User: The target is N-acetylglutamate synthase, a GNAT family protein from Hyphomicrobiales: MPDSIVLRQAAASDRDALVAMQRAAYEPNRTIIGGTPTPLSWDYDAVLDEWEVWLAEDEAGLCGALILEARPDELYIQSVAVAPAAKGRGVGNRLLAYDERRALQTSRDRLTLTANALMTFNIDWYGRKGFVVYEIEMIGQRRRVHMAKALHASALPPP

The starting minibinder is: MSKAEEIEKLIEELQEIADKLNDDTIRKAVEYLREKLEEADEEDLERLLRHVKIMKEILEQMAEILEEKKKKK

Where do they meet?

Expert: The binder's third helix lies across the target's helical Thr120, Phe121, Ile123 and Asp124 and its strand residues Ile136, Met138, Arg143 and Val145. However plausible, all structures and binding outcomes here are computed, not measured.

User: Binder loop residue Asp23 forms a salt bridge with target Arg143, Leu33 in helix 2 has no steady contact, and Ile54 in helix 3 meets target Thr120, Ile123 and Asp124. Judge the D23N, L33Q, I54L variant: does binding drop?

Expert: Yes, predicted binding drops sharply. No reliable pose emerges. Losing the salt bridge may matter, but the three substitutions cannot be separated.

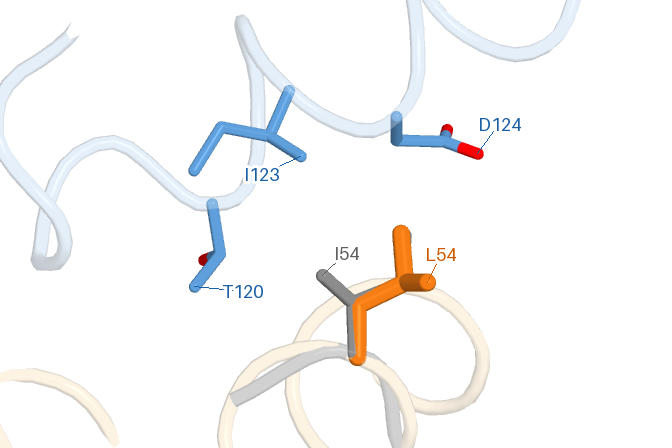
I54L overlaid on the earlier pose near target Thr120, Ile123 and Asp124, with the old side chain gray, the new orange and target residues blue. Each close-up shows one of several predicted models, with close polar atoms joined by dashes; some don't hold up in repeat predictions, and the text doesn't count them.

User: If we swap in D23F alone, replacing that partner of target Arg143, does the binder hold on differently?

Expert: Yes, it is predicted to lose much of its hold, with no dependable placement. Phenylalanine cannot pair with arginine's charge as aspartate does, a likely cause.

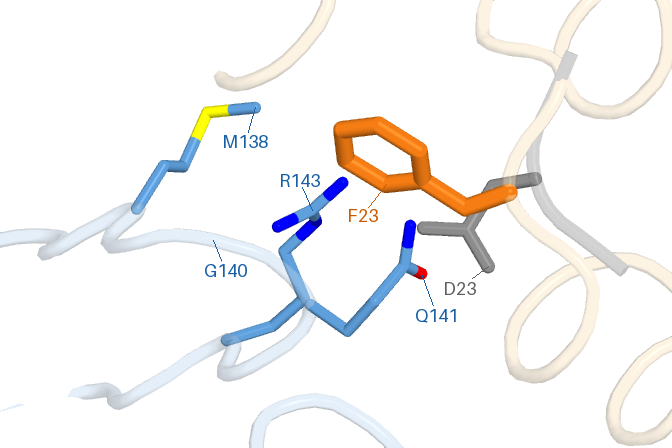
D23F overlaid on the earlier pose near target Met138, Gln141 and Arg143.

User: Binder Ile26, in helix 2, grazes target Leu118 and Arg143. Describe the predicted consequence of I26V.

Expert: Improvement. Val26 settles against target Leu118, perhaps because the shorter side chain fits more closely. This becomes the working design.

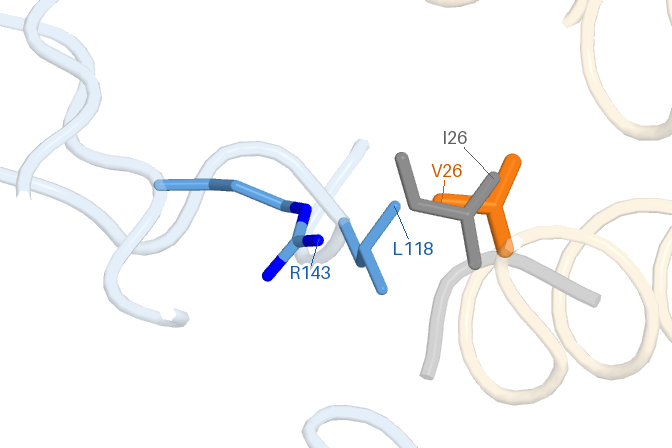
I26V beside target Leu118 and Arg143.

User: In binder helix 3, His51 touches target Phe121 and hydrogen-bonds to Asp124, Met55 meets target Thr120, and Ile65 meets target Ile136 and Met138. Which direction does binding move with H51Y, M55I and I65Q?

Expert: Steeply downward, in the prediction, leaving no trustworthy pose. Tyrosine may crowd the site, or glutamine may suit the nonpolar strand patch poorly.

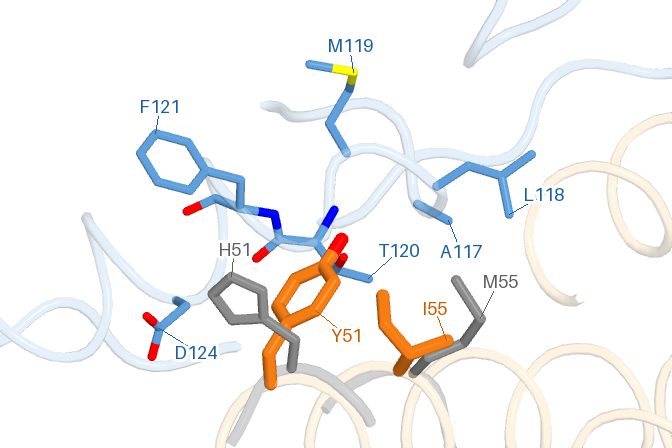
H51Y and M55I overlaid on the earlier pose near target Thr120, Phe121 and Asp124.

User: In binder helix 2, Thr25 contacts target Ile33 and Leu118, and Ala29 also meets that leucine. Leu66, in helix 3, meets target Met138. Can I order T25V, A29G and L66I without worrying about losing binding?

Expert: No, a large drop is expected. Val25 and Gly29 only brush target Leu118, while Ile66 keeps target Met138. Despite new contacts elsewhere, binder Lys69 loses its hydrogen bond to that methionine's backbone. Glycine may also loosen the helix.

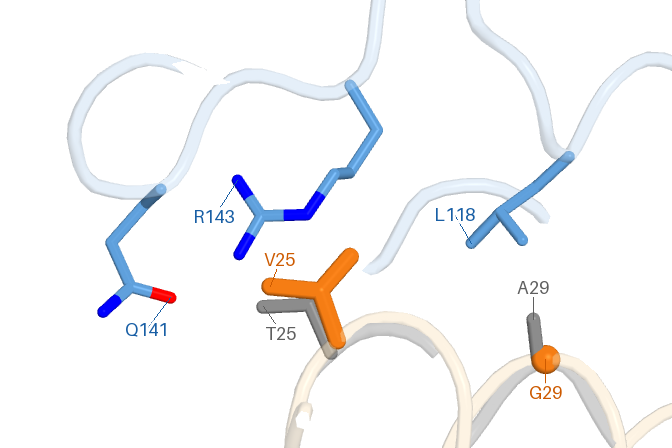
T25V and A29G near target Leu118, Gln141 and Arg143, with the old binder overlaid on the new pose.

User: Binder His51 still sits against target Phe121, bonded to Asp124. Judge the H51V variant: does binding drop?

Expert: No, predicted binding climbs greatly. Val51 gives up the hydrogen bond but contacts target Thr120, Phe121 and Asp124, and binder Leu33 and Arg47 now reach Phe121. A compact nonpolar residue probably lets both helices close around that ring. H51V joins the working design.

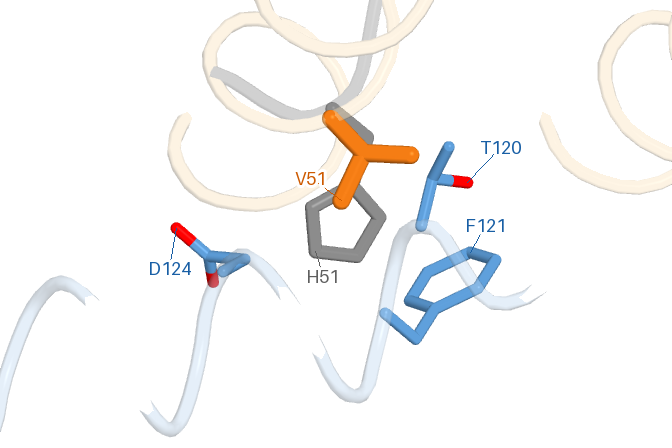
H51V beside target Thr120, Phe121 and Asp124.

User: Binder Thr25 now rests on target Ile33. With T25Q, does the binder hold on any differently?

Expert: Not really; the prediction is about the same. Gln25 hydrogen-bonds to the backbone of target Thr31 and Ile32 and touches Ile33, Gly34 and Leu118. Those bonds may merely replace bonds to water. The working design keeps threonine.

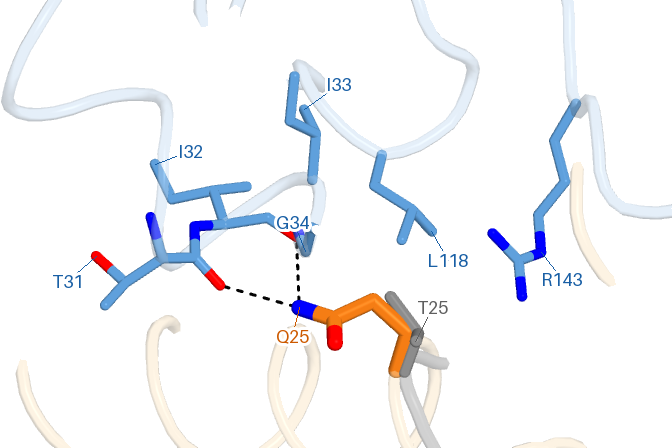
T25Q beside target Thr31, Ile32, Ile33, Gly34 and Leu118.

User: Binder Gln61, in helix 3, leans on target Ile136. What is the predicted consequence of Q61Y?

Expert: None. Tyr61 meets the same isoleucine, while binder Ile58, Leu66 and Lys69 lose strand contacts, possibly offsetting any benefit from the ring. The substitution is not kept.

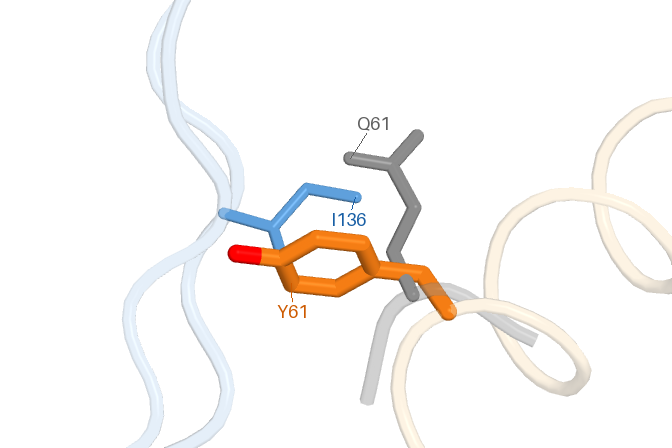
Q61Y beside target Ile136.

User: Binder Thr25 touches target Ile33, Lys28 in helix 2 has no steady partner, and Arg47 in helix 3 meets target Phe121. Which way does binding move with T25Q, K28N and R47Q?

Expert: Upward, by prediction. Gln25 hydrogen-bonds to the target's Ile33 backbone and Arg143, Asn28 to its Thr31 and Ile32 backbone, and Gln47 keeps target Phe121. T25Q alone is neutral, so the gain seems to need at least one companion, perhaps Asn28 sharing the backbone bonding. All three enter the working design.

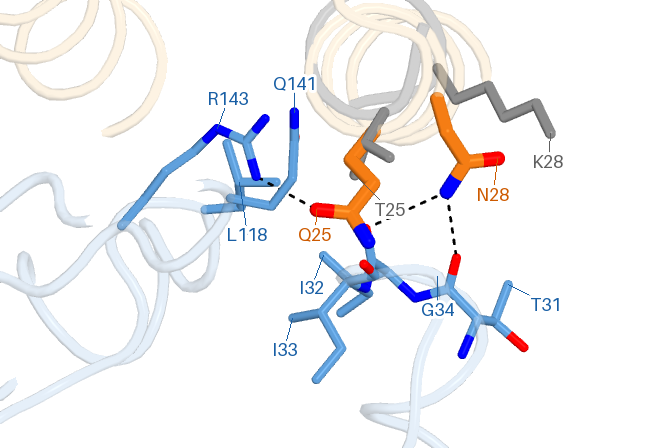
T25Q and K28N beside target Thr31, Ile32, Ile33 and Arg143.

User: Binder Val51 contacts target Thr120, Phe121 and Asp124. Can I order V51H without risking binding?

Expert: No, predicted binding falls heavily. His51 regains its bond to target Asp124, but binder Leu33 and Gln47 leave target Phe121, and Gln25 releases target Arg143. Close packing here apparently outweighs that hydrogen bond.

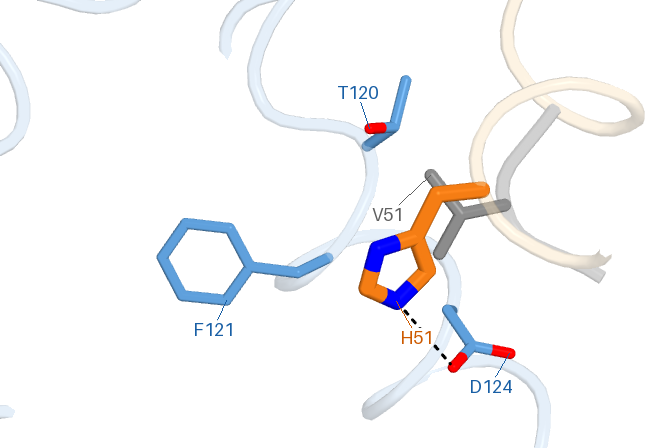
V51H beside target Thr120, Phe121 and Asp124.

User: Binder Lys36 in helix 2 and Leu48 in helix 3 touch target Phe121, as Val51 does. Judge the K36R, L48Y, V51T variant: does binding drop?

Expert: Yes, modelled binding drops steeply. Tyr48 keeps target Phe121, but Arg36 and binder Tyr32 lose it. Thr51 retains target Thr120 and Phe121 but not Asp124. Added polarity and bulk may together disturb the ring's surroundings.

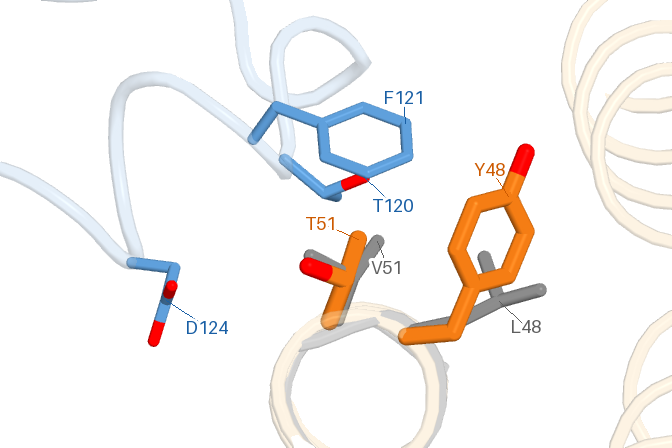
V51T and L48Y beside target Thr120, Phe121 and Asp124.

User: Binder Asn28 bonds to the target backbone, Gln47 touches target Phe121, and Arg50 in helix 3 salt-bridges target Asp124, near the like-charged Arg128. Do N28M, Q47M and R50K change the binder's hold?

Expert: Yes, the predicted hold is far weaker, and the pose is uncertain. Methionine cannot reproduce asparagine's hydrogen bonds, and lysine may replace arginine poorly, but neither effect is isolated.

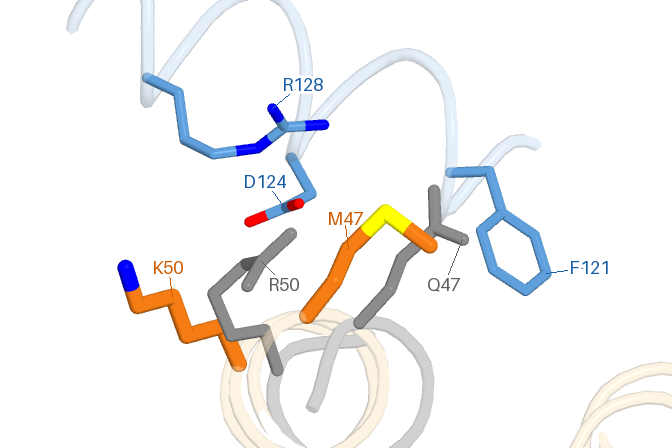
Q47M and R50K beside target Phe121, Asp124 and Arg128.

User: Binder Lys36 lies against target Phe121. Give me a verdict on the predicted effect of K36L.

Expert: None. Leu36 keeps that contact, although binder Tyr32 and Leu48 lose theirs. Leucine presumably stands in for lysine's hydrocarbon stretch. The working design is unchanged.

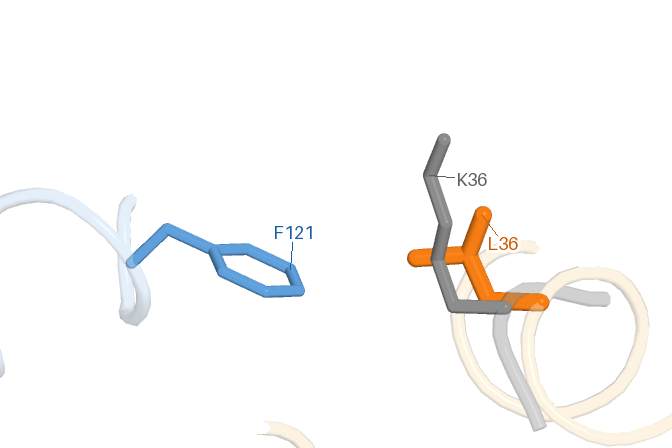
K36L beside target Phe121.

User: Binder Asp23 still pairs with target Arg143. Which direction does binding move with D23L?

Expert: Downward, according to the prediction. Leu23 hardly reaches the arginine, binder Gln25 loses its bond to it, and Asn28 loses its backbone bonds. The salt bridge probably positions this whole polar network.

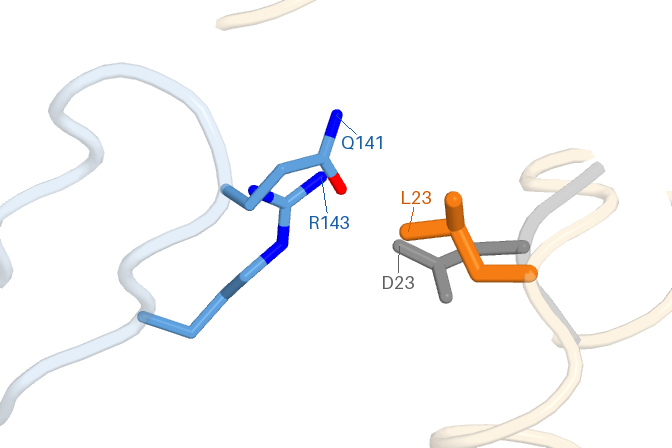
D23L beside target Gln141 and Arg143.

User: Binder Leu33 contacts target Phe121. Can I order L33I without worrying about binding?

Expert: Yes, binding is expected to hold steady. The new isoleucine only skims target Thr120 and Phe121, suggesting this contact alone contributes little. Leucine stays in the working design.

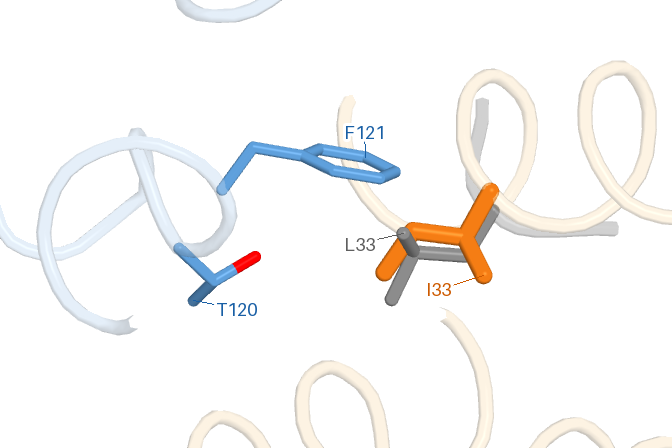
L33I beside target Thr120 and Phe121.

User: Binder Gln25 bonds to target Ile33 and Arg143, Arg50 pairs with target Asp124, and Ile65 covers target Ile136 and Met138. Judge the Q25M, R50N, I65V variant: does binding drop?

Expert: Yes, the computed drop is large. Met25 and Asn50 make only glancing contacts, and Val65 keeps just target Met138. Lost hydrogen bonds, charge pairing and packing could all contribute.

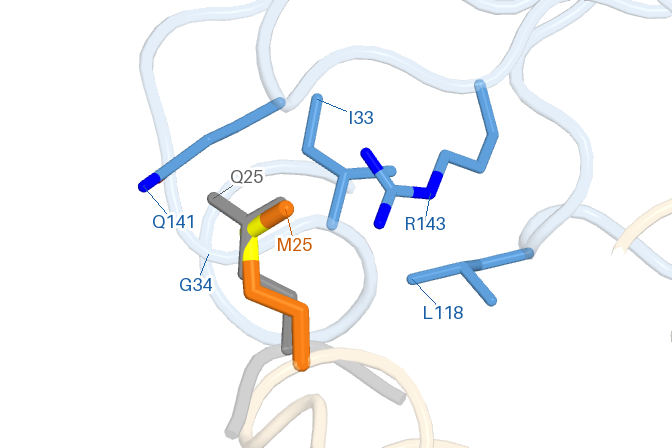
Q25M beside target Ile33, Gly34, Leu118, Gln141 and Arg143.

User: Binder Met55, in helix 3, rests on target Thr120. If we swap in M55G, does the hold change?

Expert: Not really; predicted binding is much as before. Gly55 scarcely meets that threonine and binder Ile54 loses it, while Ile58 gains target Ile123, possibly compensating. The substitution is not carried forward.

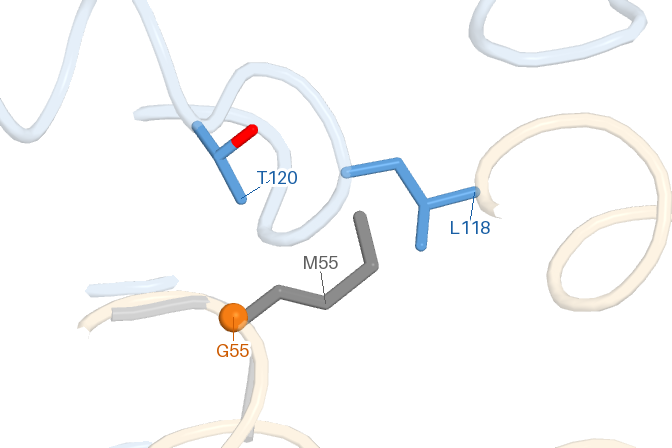
M55G beside target Leu118 and Thr120.

User: Which design comes out best?

Expert: The one carrying T25Q, I26V, K28N, R47Q and H51V, predicted to bind far better than the start, with a confidently modelled interface: MSKAEEIEKLIEELQEIADKLNDDQVRNAVEYLREKLEEADEEDLEQLLRVVKIMKEILEQMAEILEEKKKKK

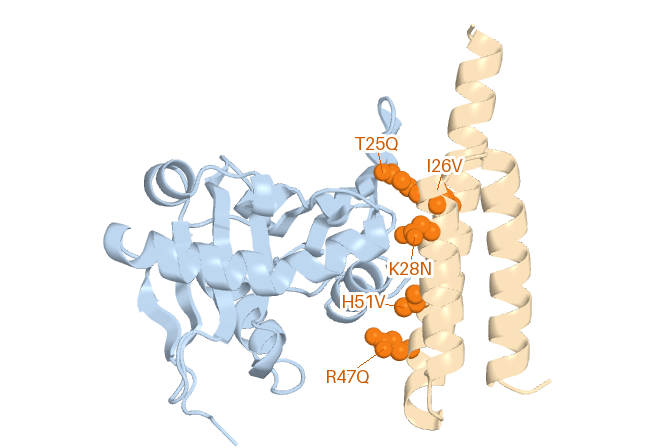
The final complex, with the target pale blue, the binder pale orange and side chains that differ from the start as orange spheres.

User: What does this target want from a binder?

Expert: The predictions favor compact nonpolar side chains at two binder positions: Val51 beside target Phe121, and Val26 against target Leu118. They also favor a polar network, with Asp23 pairing with target Arg143 and the amides Gln25 and Asn28 bonding to the target backbone from Thr31 to Ile33.

Keeping Arg50 opposite target Asp124, and nonpolar Ile54 and Ile65 along helix 3, looks prudent, though that evidence comes only from combined substitutions. Binder positions 33, 36, 55 and 61 each tolerate a replacement without predicted gain. The clearest things to avoid are histidine at 51 and a hydrophobic residue in place of Asp23.